Mutational analysis of a nanobody designed against a cyanobacterial AIG2-like protein

The target was a gamma-glutamylcyclotransferase AIG2-like domain-containing protein from Cyanophyceae.

Target sequence: MKYIKVFVYGTLKPGEVNYQFYCAEYVVHFFPAVAKGVLYKLPIGYPAMTKGDSNVHGFVLLFKNPLVLSELDKLEDYHPKRSPEKNEYQRQIINTFSSDGKYLGKAWSYLMSQERVELLGSQILPGGLWKP

Starting nanobody, numbered sequentially along the chain: QVQLQESGGGLVQAGGSLRLSCAASRSNIAIPQVNWYRQPPGMQRELVATIILLGTTTYADSVKGRFTISRDRARNTVYLQMNSLKPEDTGVYYCNAITTNRGGLLIYSYWGQGTQVTVSS

This is the structural model for those sequences.
Amino acid sequence: MKYIKVFVYGTLKPGEVNYQFYCAEYVVHFFPAVAKGVLYKLPIGYPAMTKGDSNVHGFVLLFKNPLVLSELDKLEDYHPKRSPEKNEYQRQIINTFSSDGKYLGKAWSYLMSQERVELLGSQILPGGLWKP
Amino acid sequence: QVQLQESGGGLVQAGGSLRLSCAASRSNIAIPQVNWYRQPPGMQRELVATIILLGTTTYADSVKGRFTISRDRARNTVYLQMNSLKPEDTGVYYCNAITTNRGGLLIYSYWGQGTQVTVSS
């Protein structure tokens, strides 16, 4: 069976509020993972990952039902046919790794542009881990 | 913000059926949970049914097997099909939508104005 894989690093992580509303009833499995990028805390409090070469800690969530992505897109303000600069986050495929560097495969994730995190005045989280 | 419009209430004989509708004003906002509540005469509001995101449902024991909650995502509408109605099902039925912000720091609860259901013996 083919699964939809989503790397989450913020409010969609197991134990966080949006996990309960969007993920818990539909996730079939999850595991800890690391992605390459830079993690920021936005002024409004929730996180954004940009492209980069630091470690961002999170989880890969597995789903059988692809409609979960359409609901996550609404939450993340990603519209595939809208100009990318009008989206708050962009959904894209990234590579995921274990904590010791083993490649764990590709997953969808929601990233913010470097330009946007800078425009918003966001703060780097140098440990790559967001806690609310 | 989300505005909810209930419809489909009315007077019906015991054993009959009604279908309630709850239309949400905005289709571009994620609404991960919708509940139906009812308020019997002189009593507090009670939870009747819940539908979560893609169609997972739960029901109060008093309505299991008789009521079905469903969601038409294209029309942004949630339904409550009520079969085998009893006089004790009489009350005002309210639609309730739960949303969150992207940050998960705030949970919002929106209510409709309610629709009256009266089941005569």
């Amino acid at each position: 069976m083919k699964y939809i894989k989503v790397f989450v690093y913020g409010t969609l992580k197991p134990g966080e509020v949006n996990y309960q509303f969007y993920c818990a009833e539909y996730v079939v499995h999850f595991f800890p993972a690391v992605a390459k990028g830079v993690l920021y805390k936005l002024p409004i409090g929730y996180p954004a990952m940009t492209k980069g070469d630091s470690n961002v800690h999170g989880f890969v969530l597995l789903f059988k039902n692809p409609l979960v992505l359409s609901e996550l897109d609404k939450l993340e303000d990603y519209h595939p046919k809208r100009s990318p600069e009008k989206n708050e986050y962009q959904r894209q495929i990234i590579n995921t790794f274990s904590s010791d560097g083993k490649y764990l495969g590709k997953a969808w994730s929601y990233l913010m542009s470097q330009e946007r995190v800078e425009l918003l005045g966001s703060q780097i989280l140098p440990g790559g881990l967001w806690k609310p | 913000q989300v505005q909810l419009q209930e419809s489909g209430g009315g007077l019906v004989q015991a054993g009959g059926s009604l279908r309630l509708s709850c239309a949400a004003s905005r289709s571009n906002i994620a609404i991960p949970q919708v509940n139906w509540y009812r308020q019997p005469p002189g009593m507090q509001r009670e939870l009747v049914a819940t539908i979560i995101l893609l169609g997972t449902t739960t029901y109060a024991d008093s309505v299991k097997g008789r009521f079905t909650i469903s969601r038409d995502r294209a029309r942004n509408t949630v339904y409550l099909q009520m079969n085998s109605l009893k006089p004790e099902d009489t009350g005002v039925y309210y639609c309730n939508a739960i949303t969150t912000n992207r940050g998960g720091l705030l949970i919002y609860s929106y209510w409709g104005q309610g629709t009256q259901v009266t089941v005569s013996s």

All structures and effects on binding were derived by comparing computed models, and none was measured.

1. With R102Y+G104M applied, binding to the target was predicted to be greatly reduced. In CDR3, R102 had formed salt bridges with target E76 and E88 and hydrogen bonds with T11, N18, Y46 and L75, while G104 lay at the edge of the interface. The candidate could not be placed reliably. Loss of the positive charge was a plausible cause, although added bulk at 104 may have contributed.

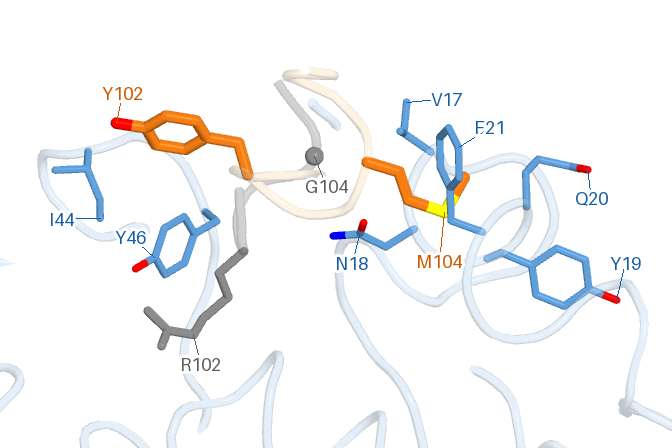
R102Y+G104M overlaid on the parent pose near target V17, N18, F21, I44 and Y46, with old side chains gray, new ones orange and target residues blue. In every panel, a dashed line is a polar contact in that particular model; the discussion ignores those that don't recur across predictions.

2. In the L54G variant, the modelled interaction was much weakened. L54 in CDR2 had packed against target Y26, L67 and V68, with a backbone hydrogen bond to Y26. Glycine offered no side chain to cover this hydrophobic patch and probably loosened the loop, and no dependable pose emerged.

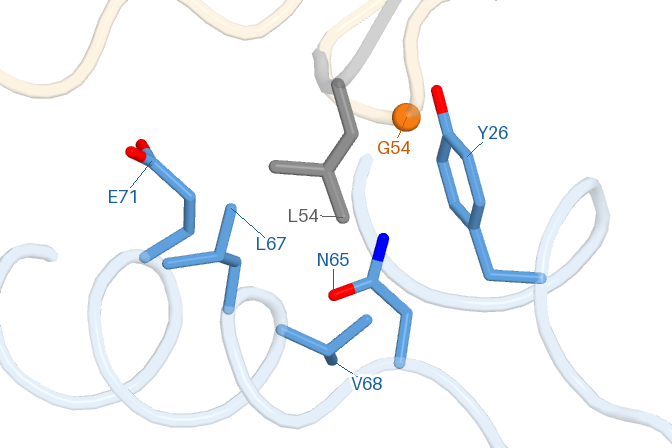
L54G overlaid on the parent pose beside target Y26, N65, L67, V68 and E71.

3. Given G55R, the nanobody was expected to bind far worse. G55 in CDR2 had hydrogen-bonded to target Y26 through its backbone, whereas the candidate's binding mode was uncertain. Glycine tolerates tight turns and close approaches, so arginine may have distorted the loop or lacked room.

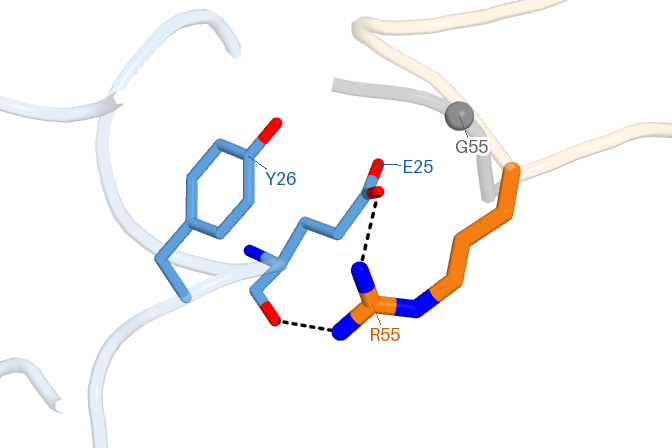
G55R with target E25 and Y26.

4. The predicted outcome of T56M for engagement of the target was a loss. T56 in CDR2 had rested against target E25, and the methionine variant yielded no trustworthy complex. A long nonpolar side chain was probably a poor partner for the carboxylate.

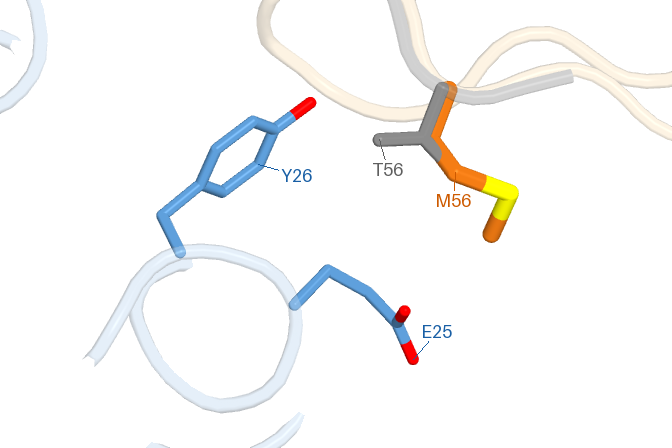
T56M with target E25 and Y26.

5. With S27V+T100S applied, computed binding was much reduced. S27 in CDR1 had only grazed target K74, but T100 in CDR3 had hydrogen-bonded to target N18 and packed against F21. Serine retained the hydroxyl without the methyl group, which may have cost packing. The pose was unresolved, however, and the effects of the mutations could not be separated.

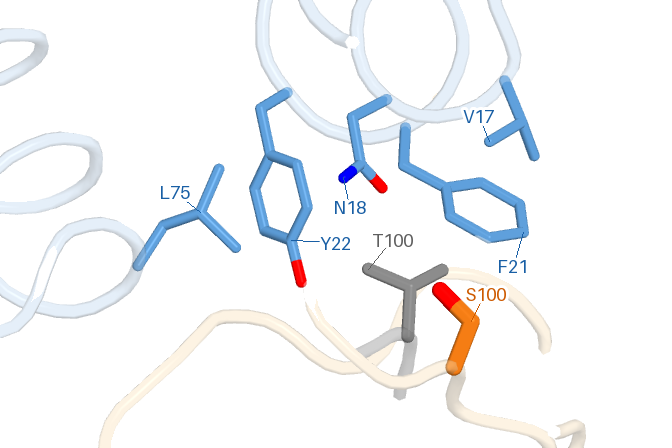
T100S with target V17, N18, F21, Y22 and L75.

6. In the N28Y variant, the predicted interaction was greatly strengthened. N28 in CDR1 had made no persistent contact, whereas tyrosine packed against target K74, Y78 and H79 and hydrogen-bonded to the Y78 backbone. Its long aromatic side chain apparently reached a surface that asparagine left unused. Binder A30 also gained contact with target L75, while framework R73 lost a hydrogen bond to target S70. This candidate became the parent sequence.

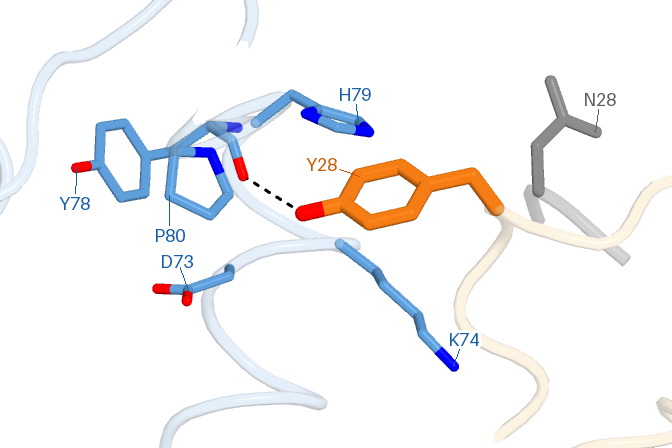
N28Y with target D73, K74, Y78, H79 and P80.

7. Given Y28Q, the binder was predicted to bind worse. Glutamine only brushed target K74 and H79, and both the packing and the hydrogen bond to Y78 disappeared. A flexible amide, although able to donate hydrogen bonds, seemed unable to replace the broad, rigid ring.

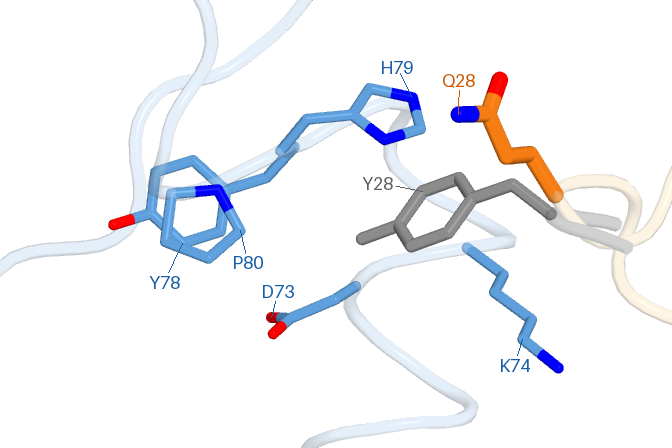
Y28Q with target D73, K74, Y78, H79 and P80.

8. The computed outcome of I29E was a large loss. I29 in CDR1 had scarcely met target K74, so its contacts did not explain why the candidate lacked a reliable pose. Isoleucine may have supported the loop from within, a role poorly suited to a charged residue.

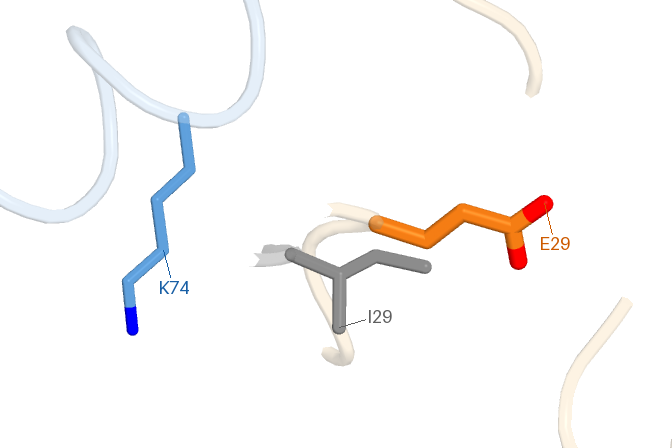
I29E with target K74.

9. With Q33I+T56R applied, predicted binding was enhanced. In CDR1, isoleucine packed against target F21, which glutamine had hardly reached. In CDR2, arginine kept the packing on target E25 and added a salt bridge to it. Both changes were chemically complementary, but neither could be credited alone. Binder Y28 also reached target D73 and T100 hydrogen-bonded to target Y22, while A30 lost its packing on K74 and L75, and I98 on F21. Both mutations entered the parent sequence.

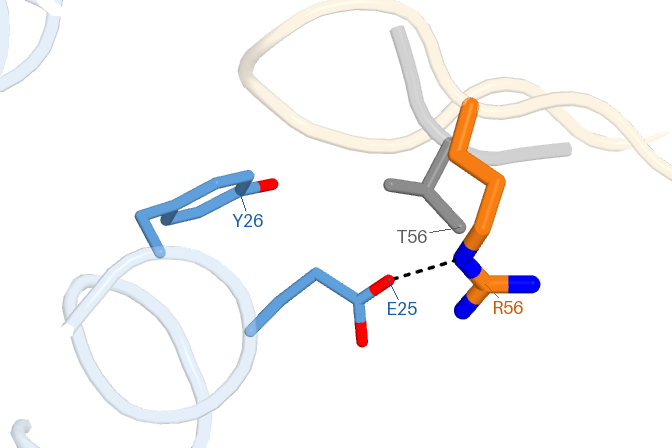
T56R with target E25 and Y26.

10. In the L54V variant, the modelled interaction was weakened. Valine retained the contacts with target Y26 and L67 but lost those that leucine made with N65 and V68, and binder Y28 no longer packed on target D73. Additional hydrogen bonds from CDR2 to target E25 and Y26 did not compensate. Together with L54G, this suggested that the patch required the reach of leucine as well as its hydrophobicity.

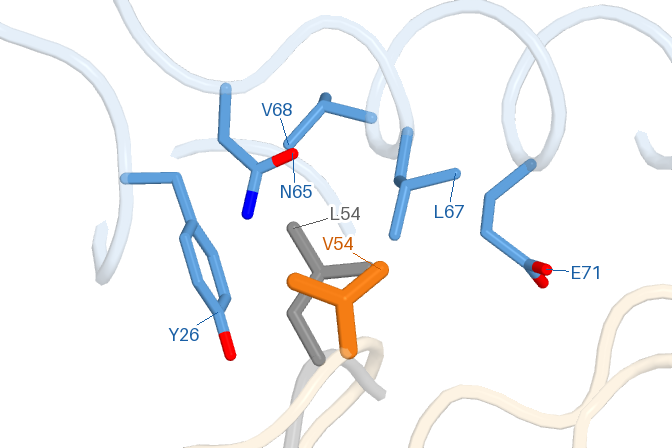
L54V with target Y26, N65, L67, V68 and E71.

11. Given I29E, now alongside I33 and R56, the binder was again expected to bind far worse. This time a pose was obtained, in which glutamate remained marginal to target K74 and formed no salt bridge. Binder Y28 lost its packing on target D73 and Y78, and L54 on target N65. These indirect losses were consistent with I29 holding CDR1 in shape.

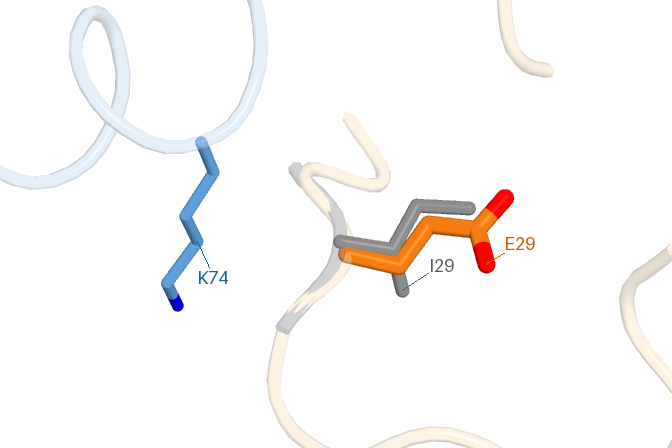
I29E with target K74.

12. The outcome of Y28V for modelled engagement was a large loss. Valine packed only against target H79, giving up D73, K74 and Y78, and binder T100 lost its hydrogen bond to target Y22. Hydrophobicity alone appeared insufficient at 28 when the side chain was short and had no hydroxyl.

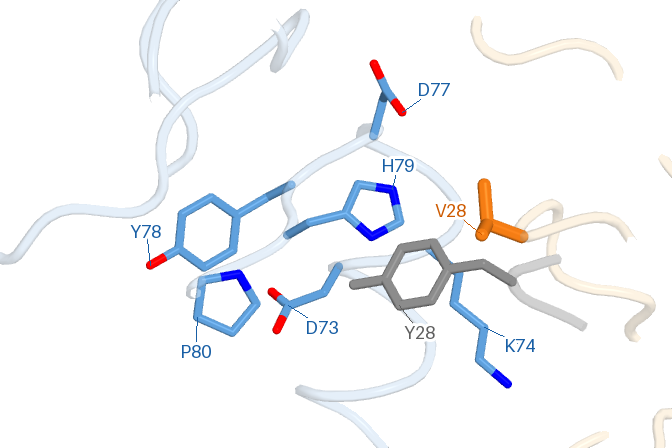
Y28V with target D73, K74, D77, Y78, H79 and P80.

13. With I29V+L54T applied, predicted binding was greatly reduced, and no credible pose was found. Threonine placed a short, polar side chain where leucine had covered target Y26, N65, L67 and V68, which fitted the earlier losses at 54. Valine at 29, on the fringe of target K74, may also have given CDR1 less support, but its share was unknown.

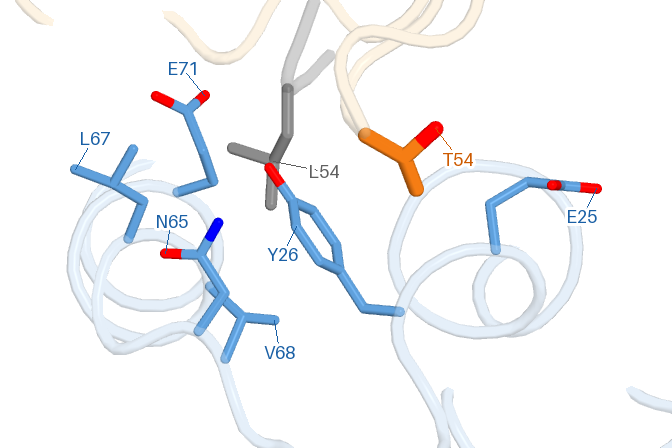
L54T with target E25, Y26, N65, L67, V68 and E71.

14. In the Y28N variant, which restored the starting residue, the predicted interaction was much weakened. Asparagine made only glancing contact with target K74 and H79 and none with D73 or Y78. New packing between binder L105 and target G45 did not offset this, indicating that tyrosine remained important with I33 and R56 present.

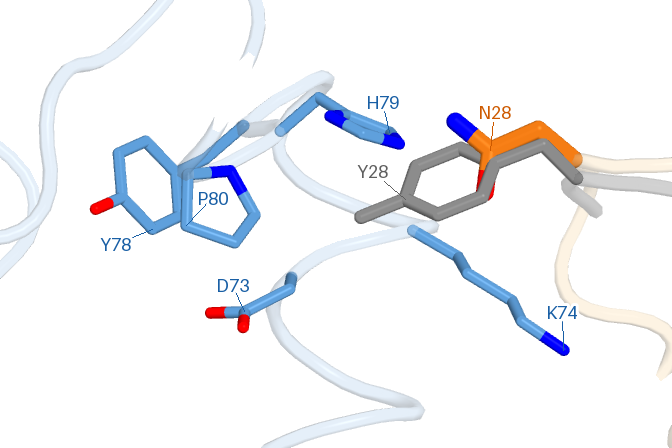
Y28N with target D73, K74, Y78, H79 and P80.

15. Given I52F, the binder was predicted to bind better. Direct contacts did not explain this, since I52 in CDR2 had packed against target E25 and Y26, whereas phenylalanine only skimmed them. Binder I98 regained its packing on target F21, and Y28 lost that on target D73. The ring may have acted indirectly by settling the neighbouring loops. I52F was carried into the parent sequence.

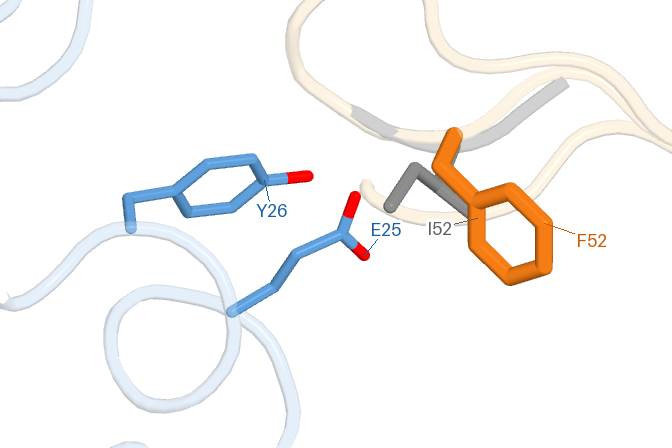
I52F with target E25 and Y26.

16. The predicted outcome of Y28N+T100L was a large loss. Asparagine packed only on target H79. Leucine packed against target V17, F21 and Y22 but could not form the hydrogen bonds that threonine had made to N18 and Y22, and binder I98 and I107 lost their packing on F21. Because Y28N alone had caused a large predicted loss, the effect of T100L remained uncertain.

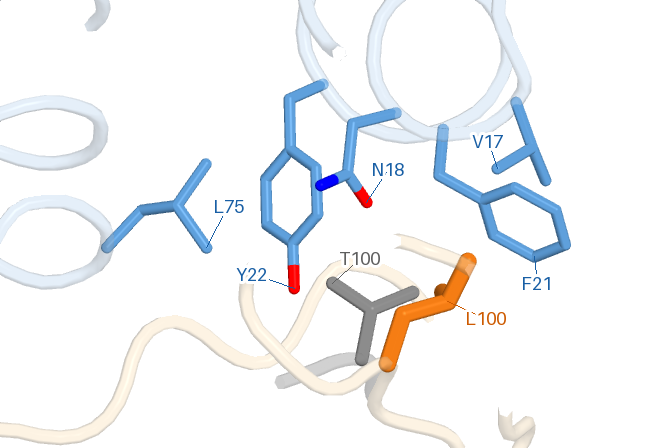
T100L with target V17, N18, F21, Y22 and L75.

17. With G104I applied, computed binding was reduced. G104 in CDR3 had lain just within reach of target T11, V17 and N18. Isoleucine packed against target T11, V17 and P132, and binder Y28 regained contact with target D73, so the contacts did not account for the decline. A branched side chain may have strained a loop conformation that favored glycine.

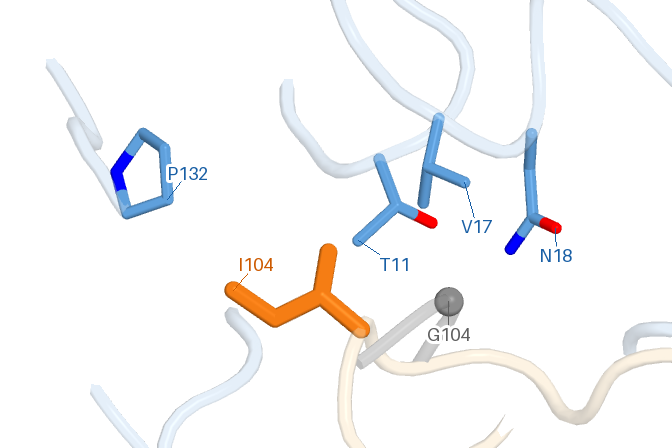
G104I with target T11, V17, N18 and P132.

The best design was candidate 15, which carried N28Y+Q33I+I52F+T56R. Its interface was modelled with confidence, and it was predicted to bind far better than the starting nanobody.

Final sequence: QVQLQESGGGLVQAGGSLRLSCAASRSYIAIPIVNWYRQPPGMQRELVATIFLLGRTTYADSVKGRFTISRDRARNTVYLQMNSLKPEDTGVYYCNAITTNRGGLLIYSYWGQGTQVTVSS

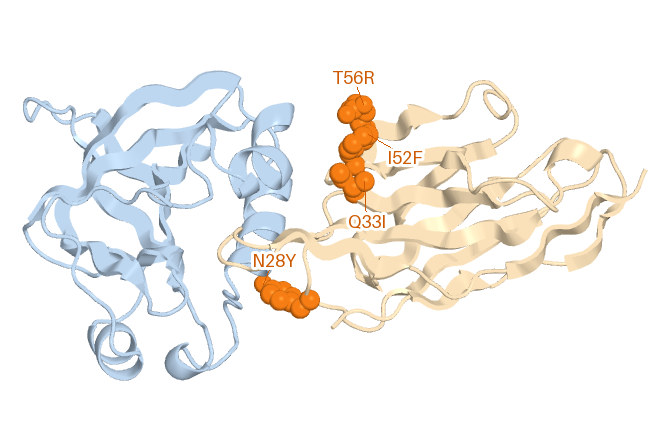
The final complex, with the target pale blue, the binder pale orange and side chains differing from the start shown as orange spheres.

The predictions favored a binder that covered several neighbouring patches of this target. The best-supported preferences were tyrosine at binder position 28, lying against target K74, Y78 and H79, and leucine at 54, spanning target Y26, N65, L67 and V68. Target F21 and Y22 formed a central aromatic surface, covered by nonpolar binder residues A30, P32, I33, L53, I98 and I107, with T100 adding hydrogen bonds to target N18 and Y22.

Around this surface, binder arginines at 56, 73 and 102 paired with target E25, E71 and E88, respectively, although none of these was tested in isolation. The models also favored phenylalanine at 52, isoleucine at 29 and glycine at 55 and 104, probably for loop shape more than side-chain contact. They argued against smaller or non-aromatic residues at 28, shorter ones at 54, an acid at 29, methionine at 56 and bulky replacements for either glycine, even where the added bulk brought new contact with the target.